The target is the LSU ribosomal protein L7AE from Clostridiaceae.

Target sequence: MQNKFIQFLGIAKRSGNVCEGYNKTEEFIKLKKLSLVIMSKESSDNTKKKFKVYCEKFKVPIIEDYSKEELGAILGREEINIIGILDKKIGDRLLELNIEESN

Starting antibody Fv, with heavy chain (HC) and light chain (LC) each numbered sequentially: VH: EVQLVESGGGLVQPGGSLRLSCVASGFISSNYTMNWVRQAPGKGLEWLSYIGLLTGNTYYADSVKGRFTISRDNAKNSMYLQMNSLRAEDTAVYYCVRHPLPFVISKDRSQFISWGQGTLVTVSS VL: DIVMTQSPLSLPVTPGEPASISCRSSQSVYRFPFSYLDWYLQKPGQSPQLLIYLASYRASGVPDRFSGSGSGTDFTLKISRVEAEDVGVYYCMQSVTPLTFGQGTRLEIK

A model of the two together, with the target as the first chain:
């Protein structure tokens, strides 16, 4: 059973609003195309710091609450460490769902 | 367990200097924004400074700008507050605080918020 | 700078009775989808401890008699039944800009 955050991430993927992997996400955040970054718990300290710096600079929210396997599964992958969300409304909904799932 | 331990407080004369230290354990402090907050005796809490994730990303309250300098030593997992030109009104307990910036979102945000026990600075002739 | 204003500044309460503390910000602390407003309790002789974050979420280990509400600029902390261990000074704090605190509300048992 998947939580609502992961389910909605699947919807975001199917609508073409997901940017997958380190290189694409780095490219898109520099171009100011992202509304949200989702980073796995298992991302290296260097990777976490780098994307938090980008998120601070470009004022993009970042979530770190999911395993690389959880993120990978909904995207048709074994694992993934970094995902970017394009559409602002979708990114905002994912933020709401993330907090709602913790309570 | 996450802990923040301040040290370096003491008695100093007006115009003097002190360096406060904050040693972090249970987390890597260079991955977080770190803050100094003070509380004068019988008074409320006053934010003083923070240091961000990037080197040189520092900010200060107007009350201490130009006199206080925040710094970080990642090898020692430590943060410092260099306090110069001290005044009587700087007398306070000084707290080291970890607090996430708005753009870092977590299911349990409270796990990223930590306060030390405080160290007392007394500025008196 | 965002100014945080608390009321009342002094709050004597009979044990077992409810208490309510108000916090108003000079500017909205809302950044969709959250209000960046925290509540702290500082017990005598201790450092501040987090009670409520993002206006309404209880920190781990905080009893459910504490609740937070509000949005934008107006926020309330409620204690449904005050206990002797609740004595201390309560602060609201915003974290949209560098941290700023309310003046504090001293809660005392009478």
């Amino acid at each position: 059973m998947q939580n609502k955050f992961i389910q909605f991430l699947g919807i975001a993927k199917r609508s073409g609003n997901v940017c997958e992997g380190y290189n694409k996400t780095e490219e898109f955040i520099k171009l100011k195309k992202l509304s949200l970054v989702i980073m796995s718990k298992e991302s290296s300290d260097n990777t976490k710091k780098k994307f938090k710096v980008y998120c601070e600079k470009f004022k993009v929210p970042i979530i770190e609450d999911y395993s690389k396997e959880e993120l990978g599964a909904i995207l048709g992958r074994e694992e993934i460490n970094i995902i970017g969300i394009l559409d602002k409304k979708i990114g905002d909904r994912l933020l709401e769902l993330n907090i709602e799932e913790s309570n | 367990e996450v802990q923040l331990v301040e040290s370096g407080g003491g008695l100093v004369q007006p115009g003097g200097s002190l360096r406060l230290s904050c040693v972090a354990s249970g987390f890597i402090s260079s991955n977080y924004t770190m803050n100094w907050v003070r509380q004068a005796p019988g008074k409320g809490l006053e934010w003083l400074s923070y240091i961000g994730l990037l080197t040189g990303n520092t900010y200060y309250a107007d009350s201490v700008k130009g006199r206080f300098t925040i710094s970080r030593d990642n090898a020692k997992n430590s943060m410092y507050l260099q306090m110069n030109s001290l005044r009587a009104e700087d007398t306070a307990v000084y707290y080291c605080v970890r607090h996430p910036l708005p753009f870092v979102i977590s299911k349990d945000r409270s796990q990223f918020i930590s306060w030390g026990q405080g160290t007392l600075v007394t500025v008196s002739s | 700078d965002i100014v945080m204003t608390q009321s009342p500044l002094s709050l004597p309460v009979t044990p077992g009775e409810p208490a309510s503390i108000s916090c108003r910000s000079s500017q909205s602390v809302y950044r969709f989808p959250f209000s960046y407003l925290d509540w702290y309790l500082q017990k005598p002789g201790q450092s501040p401890q987090l009670l409520i974050y993002l206006a309404s979420y209880r920190a781990s280990g905080v009893p459910d008699r504490f609740s937070g509400s509000g949005s934008g600029t107006d926020f309330t902390l409620k204690i449904s039944r005050v206990e002797a261990e609740d004595v201390g000074v309560y602060y609201c704090m915003q974290s949209v800009t560098p941290l700023t605190f309310g003046q504090g509300t001293r809660l005392e048992i009478k």

Every structure and binding effect described here is computed rather than measured.

Round 1 introduces HC Gly52Asn in CDR-H2, where the glycine has no steady contact with the target. Is this a neutral change as far as binding goes?

Prediction: No, it is beneficial, and the variant becomes the reference, the design on which further mutations are made. HC Asn52 hydrogen-bonds to target Glu56, taking over from HC Asn57, while HC Asn31 gains hydrogen bonds to target Lys52 and Glu64. An amide is a good donor to a carboxylate, and this link may help seat the neighbouring loop.

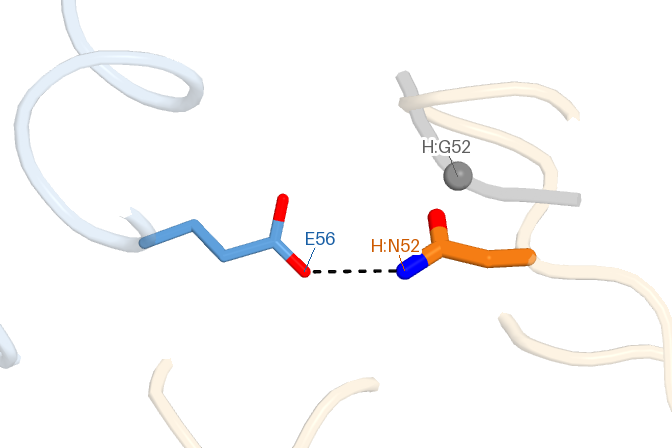
HC Gly52Asn beside target Glu56, with the old residue in gray, the new one in orange and the target in blue. These views use one predicted model apiece and draw its polar contacts as dashes; only those that persist from model to model count as bonds in the text.

Round 2 combines HC Ser30Asp/Lys107Arg/Arg109Tyr with LC Val96Leu. HC Ser30 grazes target Lys52. HC Lys107 lies against target Asp65 and Tyr66, and its backbone hydrogen-bonds to Asp65 and Ser102. The other two make no steady contact. What does this set do to binding?

Prediction: It greatly enhances binding, and all four mutations enter the reference. HC Asp30 forms a salt bridge with target Lys52. HC Arg107 adds a hydrogen bond to the backbone of target Asp65 and rests against Asn98 and Ser102, though near the like charge of Lys41. HC Tyr109 only brushes target Ile99, and LC Leu96 stays out of contact. The new polar links plausibly help, but no single mutation can be credited.

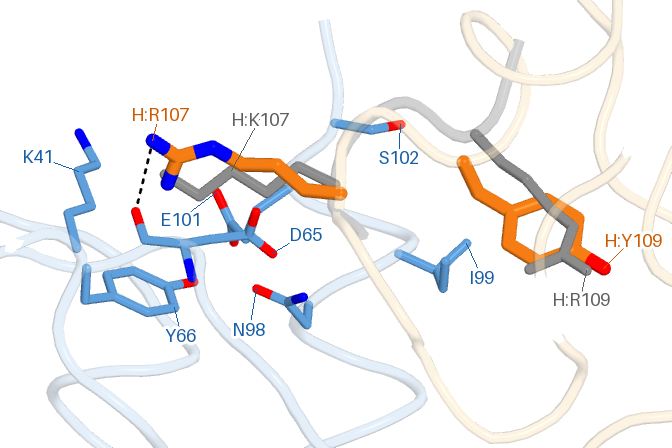
HC Lys107Arg/Arg109Tyr with target residues including Lys41, Asp65, Asn98, Ile99 and Ser102.

Round 3 tries HC Phe103Leu in CDR-H3. The phenylalanine sits against target Lys52, Cys55, Glu56 and Ile62, and pairs backbone to backbone with Ile62. Does the mutation compromise recognition of the target?

Prediction: Yes, recognition is compromised, and the reference stands. Leucine preserves the backbone hydrogen bond but packs only against target Glu56. The broad ring probably covers this patch better than a smaller, branched side chain.

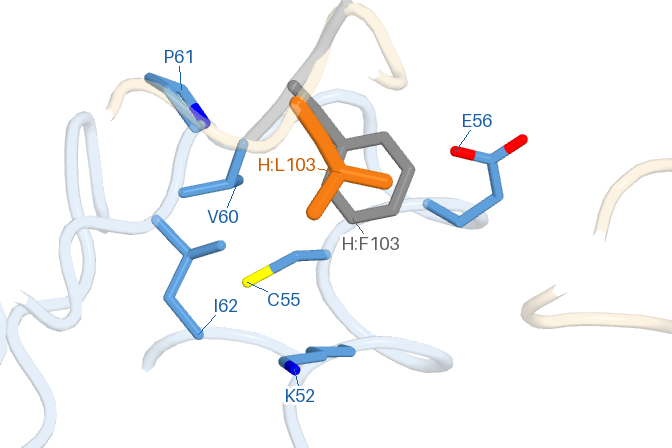
HC Phe103Leu with target residues including Lys52, Cys55, Glu56 and Ile62.

Round 4 joins HC Val104Phe/Gln111Ser to LC Phe34Val/Tyr53Met. HC Val104 contacts target Ile62, and LC Phe34 covers target Leu95, Glu96 and Ile99. LC Tyr53, in the framework, skims target Ser102, while HC Gln111 has no steady partner. Is this variant a stronger or weaker binder than the reference?

Prediction: Much weaker, so it is dropped. HC Phe104 reaches target Lys52 as well as Ile62, but LC Val34 retains only a faint touch on target Ile99. Neither HC Ser111 nor LC Met53 engages the target. Lost cover over the target helix is one likely cost, though the effects cannot be separated.

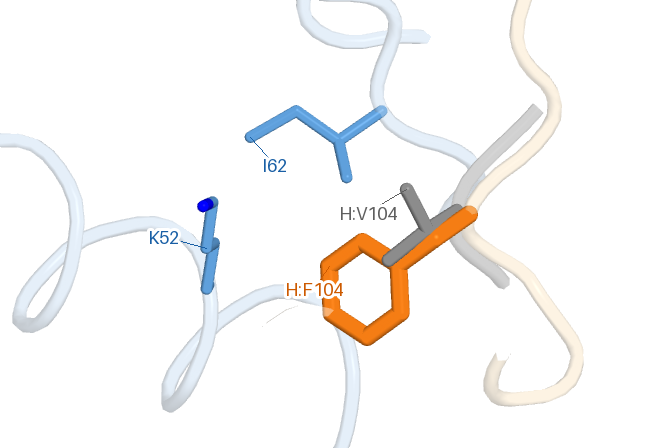
HC Val104Phe with target Lys52 and Ile62.

Round 5 makes HC Asp108Glu, at a CDR-H3 position with no lasting target contact. How, does the variant fare against the reference?

Prediction: It fares far worse and is set aside. Glutamate also finds no partner. Elsewhere, HC Leu54 loses target Val53, and LC Phe32 trades target Lys59 for Asp92. Direct contacts do not explain the loss; the shorter aspartate may support the loop's shape.

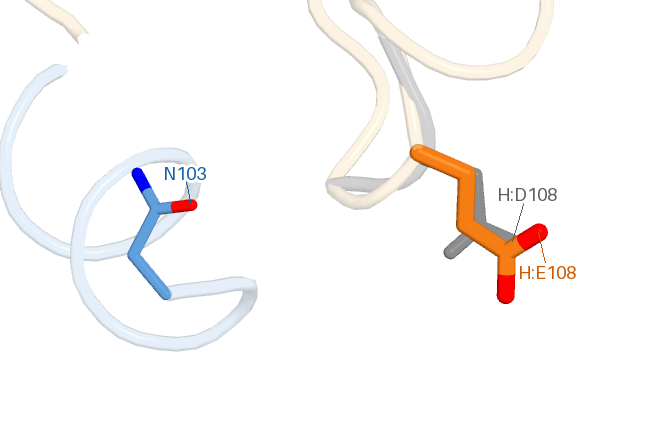
HC Asp108Glu with target Asn103.

Round 6 tests HC Leu54Met in CDR-H2, where the leucine leans on target Lys52 and Val53. Is the change neutral for binding?

Prediction: No, it is highly detrimental, and leucine stays. Methionine keeps target Lys52 but loses Val53, and the hydrogen bond from HC Asn52 to target Glu56 disappears. Branched leucine seems to fit this helix surface better than a flexible, unbranched chain.

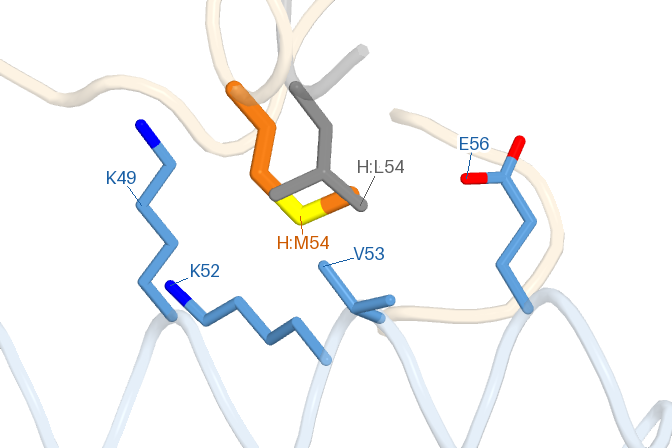
HC Leu54Met with target Lys49, Lys52, Val53 and Glu56.

Round 7 pairs HC Asp108Glu with LC Phe32Ala/Phe34Tyr/Tyr57Phe. LC Phe32 lies along target Lys59, Val60 and Pro61, LC Phe34 on target Leu95, Glu96 and Ile99, and LC Tyr57 on target Ile99. HC Asp108 has no steady contact. What do these mutations do to binding?

Prediction: They severely impair it, and none is kept. LC Ala32 leaves the target loop and merely grazes target Lys88, Asp92 and Leu95. LC Tyr34 hydrogen-bonds to the backbone of target Leu95 and, like LC Phe57, contacts target Ile99. Because HC Asp108Glu is very costly alone, the share of the LC mutations is unclear.

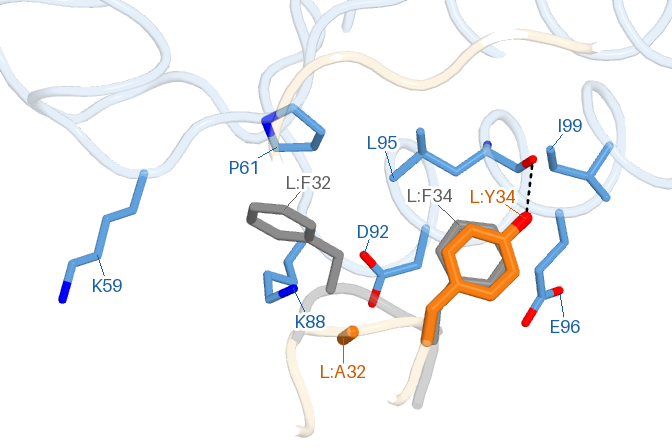
LC Phe32Ala/Phe34Tyr with target residues including Lys59, Pro61, Asp92, Leu95 and Ile99.

Round 8 brings together HC Asn31Lys/Asp108Glu and LC Phe32Met/Phe34His. HC Asn31 hydrogen-bonds to target Lys52 and Glu64, and the other three start with the contacts given in round 7. Does the combination compromise recognition?

Prediction: Yes, severely, and the reference is unchanged. HC Lys31 loses those hydrogen bonds, LC Met32 settles against target Pro61, Lys88 and Asp92, and LC His34 holds only target Leu95. An amide can both donate and accept hydrogen bonds, which may suit a lysine and glutamate pair, but HC Asp108Glu again clouds the interpretation.

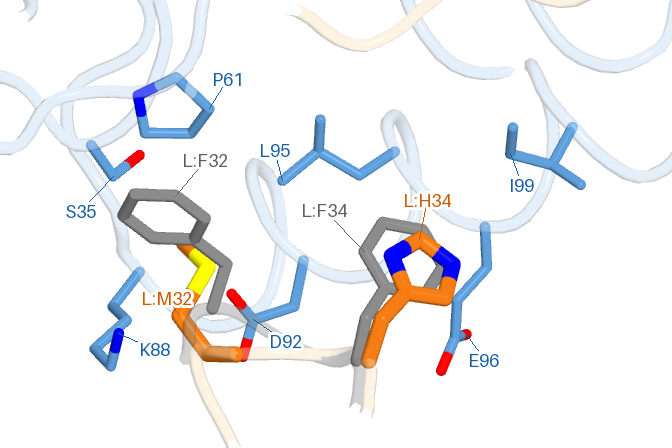
LC Phe32Met/Phe34His with target residues including Pro61, Lys88, Asp92 and Leu95.

Round 9 makes LC Phe34Asn alone, replacing the CDR-L1 ring that covers target Leu95, Glu96 and Ile99. Does this give a stronger or weaker binder than the reference?

Prediction: Much weaker, so phenylalanine remains. Asparagine scarcely reaches target Ile99, and a new salt bridge from HC Arg107 to target Asp65 does not compensate. This patch appears to favor a large nonpolar ring, consistent with the reduced packing of valine, tyrosine and histidine in the combined variants.

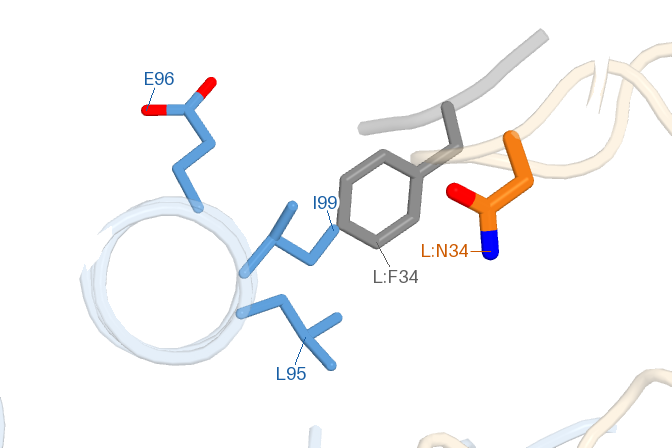
LC Phe34Asn with target Leu95, Glu96 and Ile99.

Round 10 tries HC Val104Leu, where the valine rests on target Ile62. How does this variant compare with the reference?

Prediction: It fares far worse and is discarded. Leucine contacts target Glu64 instead, and LC Phe32 loses target Lys59 and Pro61. Compact, beta-branched valine may better suit the stretch of CDR-H3 that pairs with the target backbone. The poor result of the variant carrying phenylalanine here fits that reading.

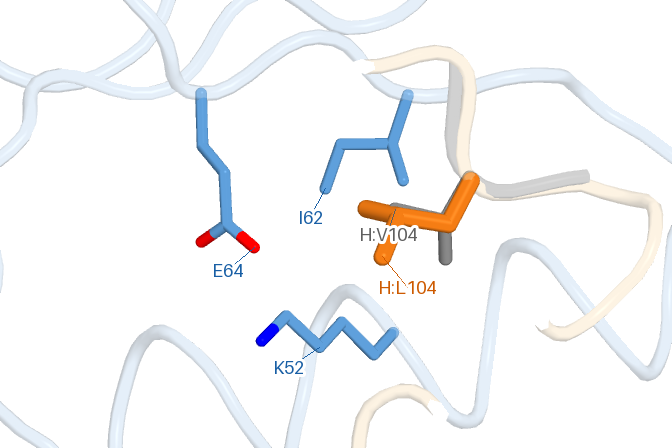
HC Val104Leu with target Lys52, Ile62 and Glu64.

Round 11 combines HC Asn31Asp/Leu54Asp/Ile105Val with LC Phe34Gln. HC Asn31 bonds to target Lys52 and Glu64, and HC Leu54 contacts target Lys52 and Val53. HC Ile105 and LC Phe34 share target Leu95 and Ile99, among other contacts. Is this set neutral for binding?

Prediction: No, it is highly detrimental and is not kept. The antibody cannot be placed reliably on the target, so no new contacts can be read. Shrinking or polarizing several hydrophobic side chains at once is a plausible cause.

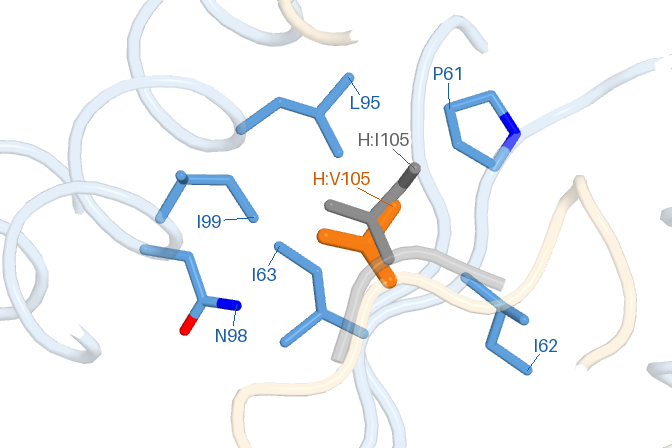
HC Ile105Val with target residues including Ile62, Leu95, Asn98 and Ile99.

Round 12 tests HC Ile105Trp. The isoleucine nestles against target Leu95 and Ile99, while its backbone hydrogen-bonds to target Ile62 and Asn98. What does the mutation do to binding?

Prediction: It strongly impairs binding, and isoleucine stays. Tryptophan keeps target Ile62, Leu95 and Ile99 and adds Ile63, but the bond to Asn98 goes, and LC Phe32 slips off target Lys59 and Pro61. The bulky indole probably displaces its neighbours, outweighing the added local contact.

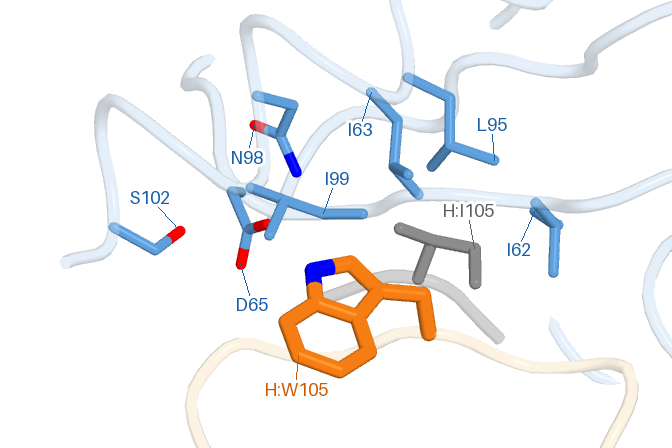
HC Ile105Trp with target residues including Ile62, Ile63, Leu95, Asn98 and Ile99.

Round 13 introduces LC Tyr57Leu in CDR-L2, where the tyrosine lies against target Ile99. Does it compromise recognition?

Prediction: Yes, greatly, so tyrosine is retained. Leucine still contacts target Ile99, which leaves the loss without a direct explanation. However, HC Ile105 loses its bond to target Asn98 and LC Pro33 loses target Glu96, suggesting that tyrosine helps position the surrounding loops.

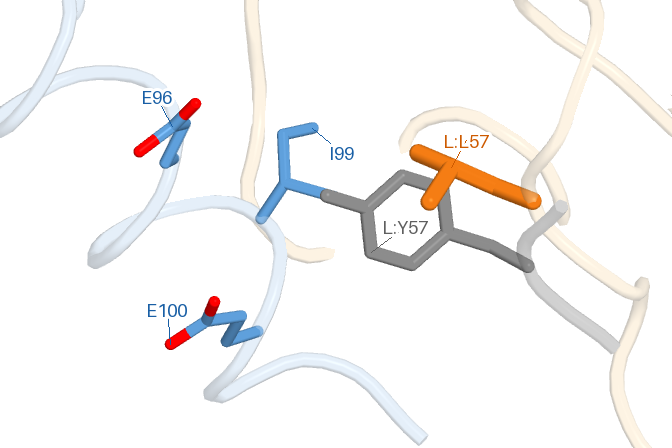
LC Tyr57Leu with target Glu96, Ile99 and Glu100.

Round 14 makes HC Gln111Arg, at a CDR-H3 position without a steady target partner. Is the variant stronger or weaker than the reference?

Prediction: Much weaker, and it is dropped. Arginine makes no steady contact either, and LC Phe32 loses target Lys59. The contacts do not account for so large an effect.

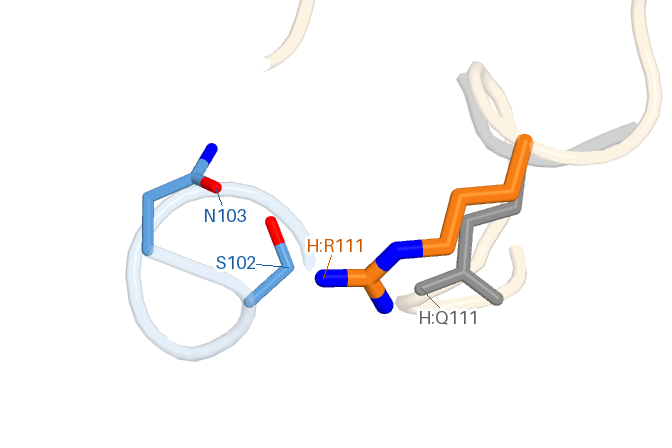
HC Gln111Arg with target Ser102 and Asn103.

Round 15 tries HC Ser106Pro in CDR-H3, where the serine hydrogen-bonds to target Asp65. How does it fare relative to the reference?

Prediction: It fares worse, and serine stays. Proline only brushes target Asp65, Asn98 and Ile99. HC Val104 also loses target Ile62, and HC Arg107 its bond to the backbone of target Asp65. Proline cannot donate a hydrogen bond and restricts the backbone, either of which could unsettle this segment.

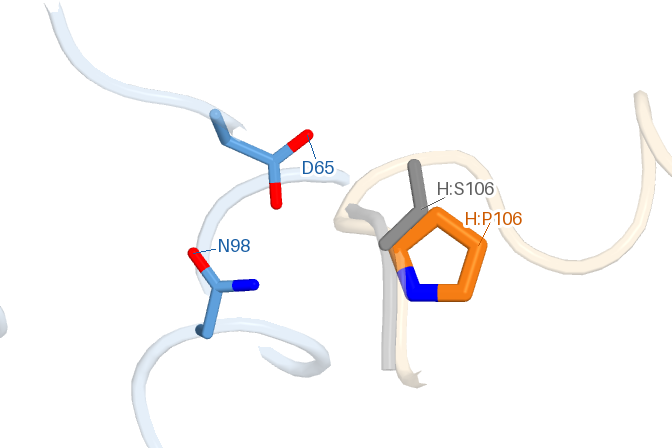
HC Ser106Pro with target Asp65 and Asn98.

Round 16 tests LC Leu54Asp in CDR-L2, where the leucine sits on target Ile99. Is this change neutral for binding?

Prediction: No, it is highly detrimental, and the reference holds. Aspartate makes no steady contact, and distant interactions vanish too, including the salt bridge from HC Asp30 to target Lys52. A carboxylate is a poor partner for isoleucine, and the mismatch may shift the whole antibody.

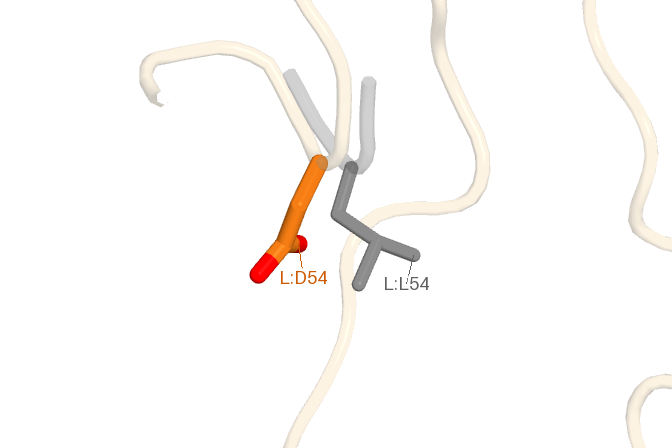
LC Leu54Asp, with the old binder laid onto the new pose and no target residue near enough to draw.

Round 17 introduces LC Pro33Arg in CDR-L1, where the proline touches target Asp92, Leu95 and Glu96. What does this do to binding?

Prediction: It enhances binding, and the variant becomes the reference. Arginine lies against target Asp92 and Glu96 and forms a salt bridge with Glu96. It gives up target Leu95, and LC Phe34 loses target Glu96, but a positive charge on this acidic helix face probably more than compensates.

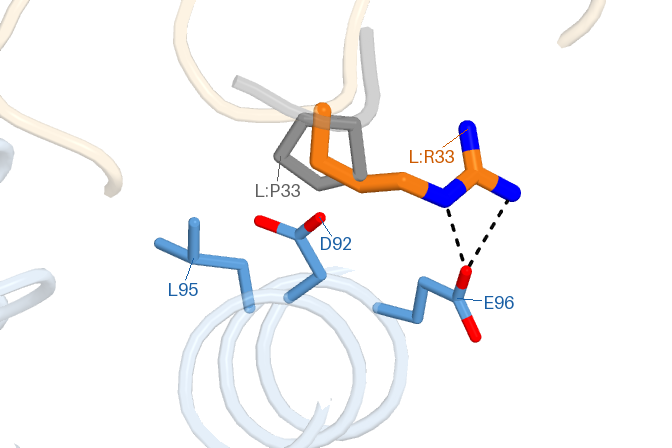
LC Pro33Arg with target Asp92, Leu95 and Glu96.

The best design overall is that of round 17, carrying HC Ser30Asp/Gly52Asn/Lys107Arg/Arg109Tyr and LC Pro33Arg/Val96Leu. It is predicted to bind far better than the start, with a confidently modelled interface.

Final sequence: VH: EVQLVESGGGLVQPGGSLRLSCVASGFISDNYTMNWVRQAPGKGLEWLSYINLLTGNTYYADSVKGRFTISRDNAKNSMYLQMNSLRAEDTAVYYCVRHPLPFVISRDYSQFISWGQGTLVTVSS VL: DIVMTQSPLSLPVTPGEPASISCRSSQSVYRFRFSYLDWYLQKPGQSPQLLIYLASYRASGVPDRFSGSGSGTDFTLKISRVEAEDVGVYYCMQSLTPLTFGQGTRLEIK

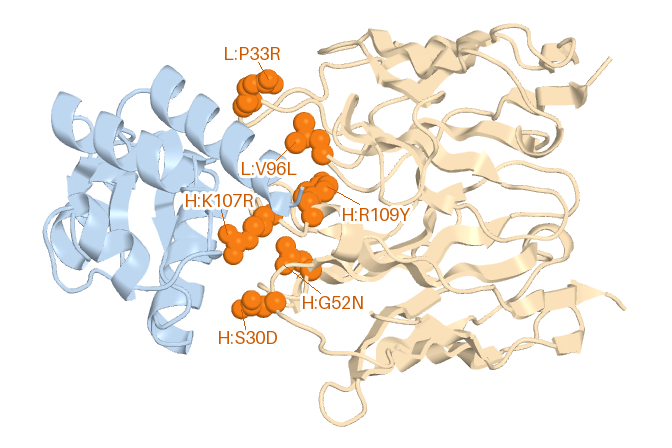
The final complex, with the target in pale blue, the binder in pale orange and side chains that differ from the start as orange spheres.

Against this target, the predictions favor a CDR-H3 that pairs with the backbone of target Ile62 and carries closely fitted side chains: an aromatic HC Phe103, a compact HC Val104 and a medium-sized HC Ile105. They also favor hydrophobic cover for target Leu95 and Ile99, supplied by HC Ile105 with LC Phe34, Leu54 and Tyr57, and a branched HC Leu54 against target Val53.

Around that core, the favored designs match the target's polar groups, with an amide at HC 52 for target Glu56 and a positive charge at LC 33 for target Glu96. HC Asp30 beside target Lys52 and HC Arg107 beside target Asp65 fit this pattern, although they are tested only as part of a set.

The predictions argue against shrinking, enlarging or polarizing the hydrophobic contact residues, and against proline at HC 106. They also favor keeping HC Asp108 and Gln111, where the tested single mutations are very costly even though neither residue steadily touches the target.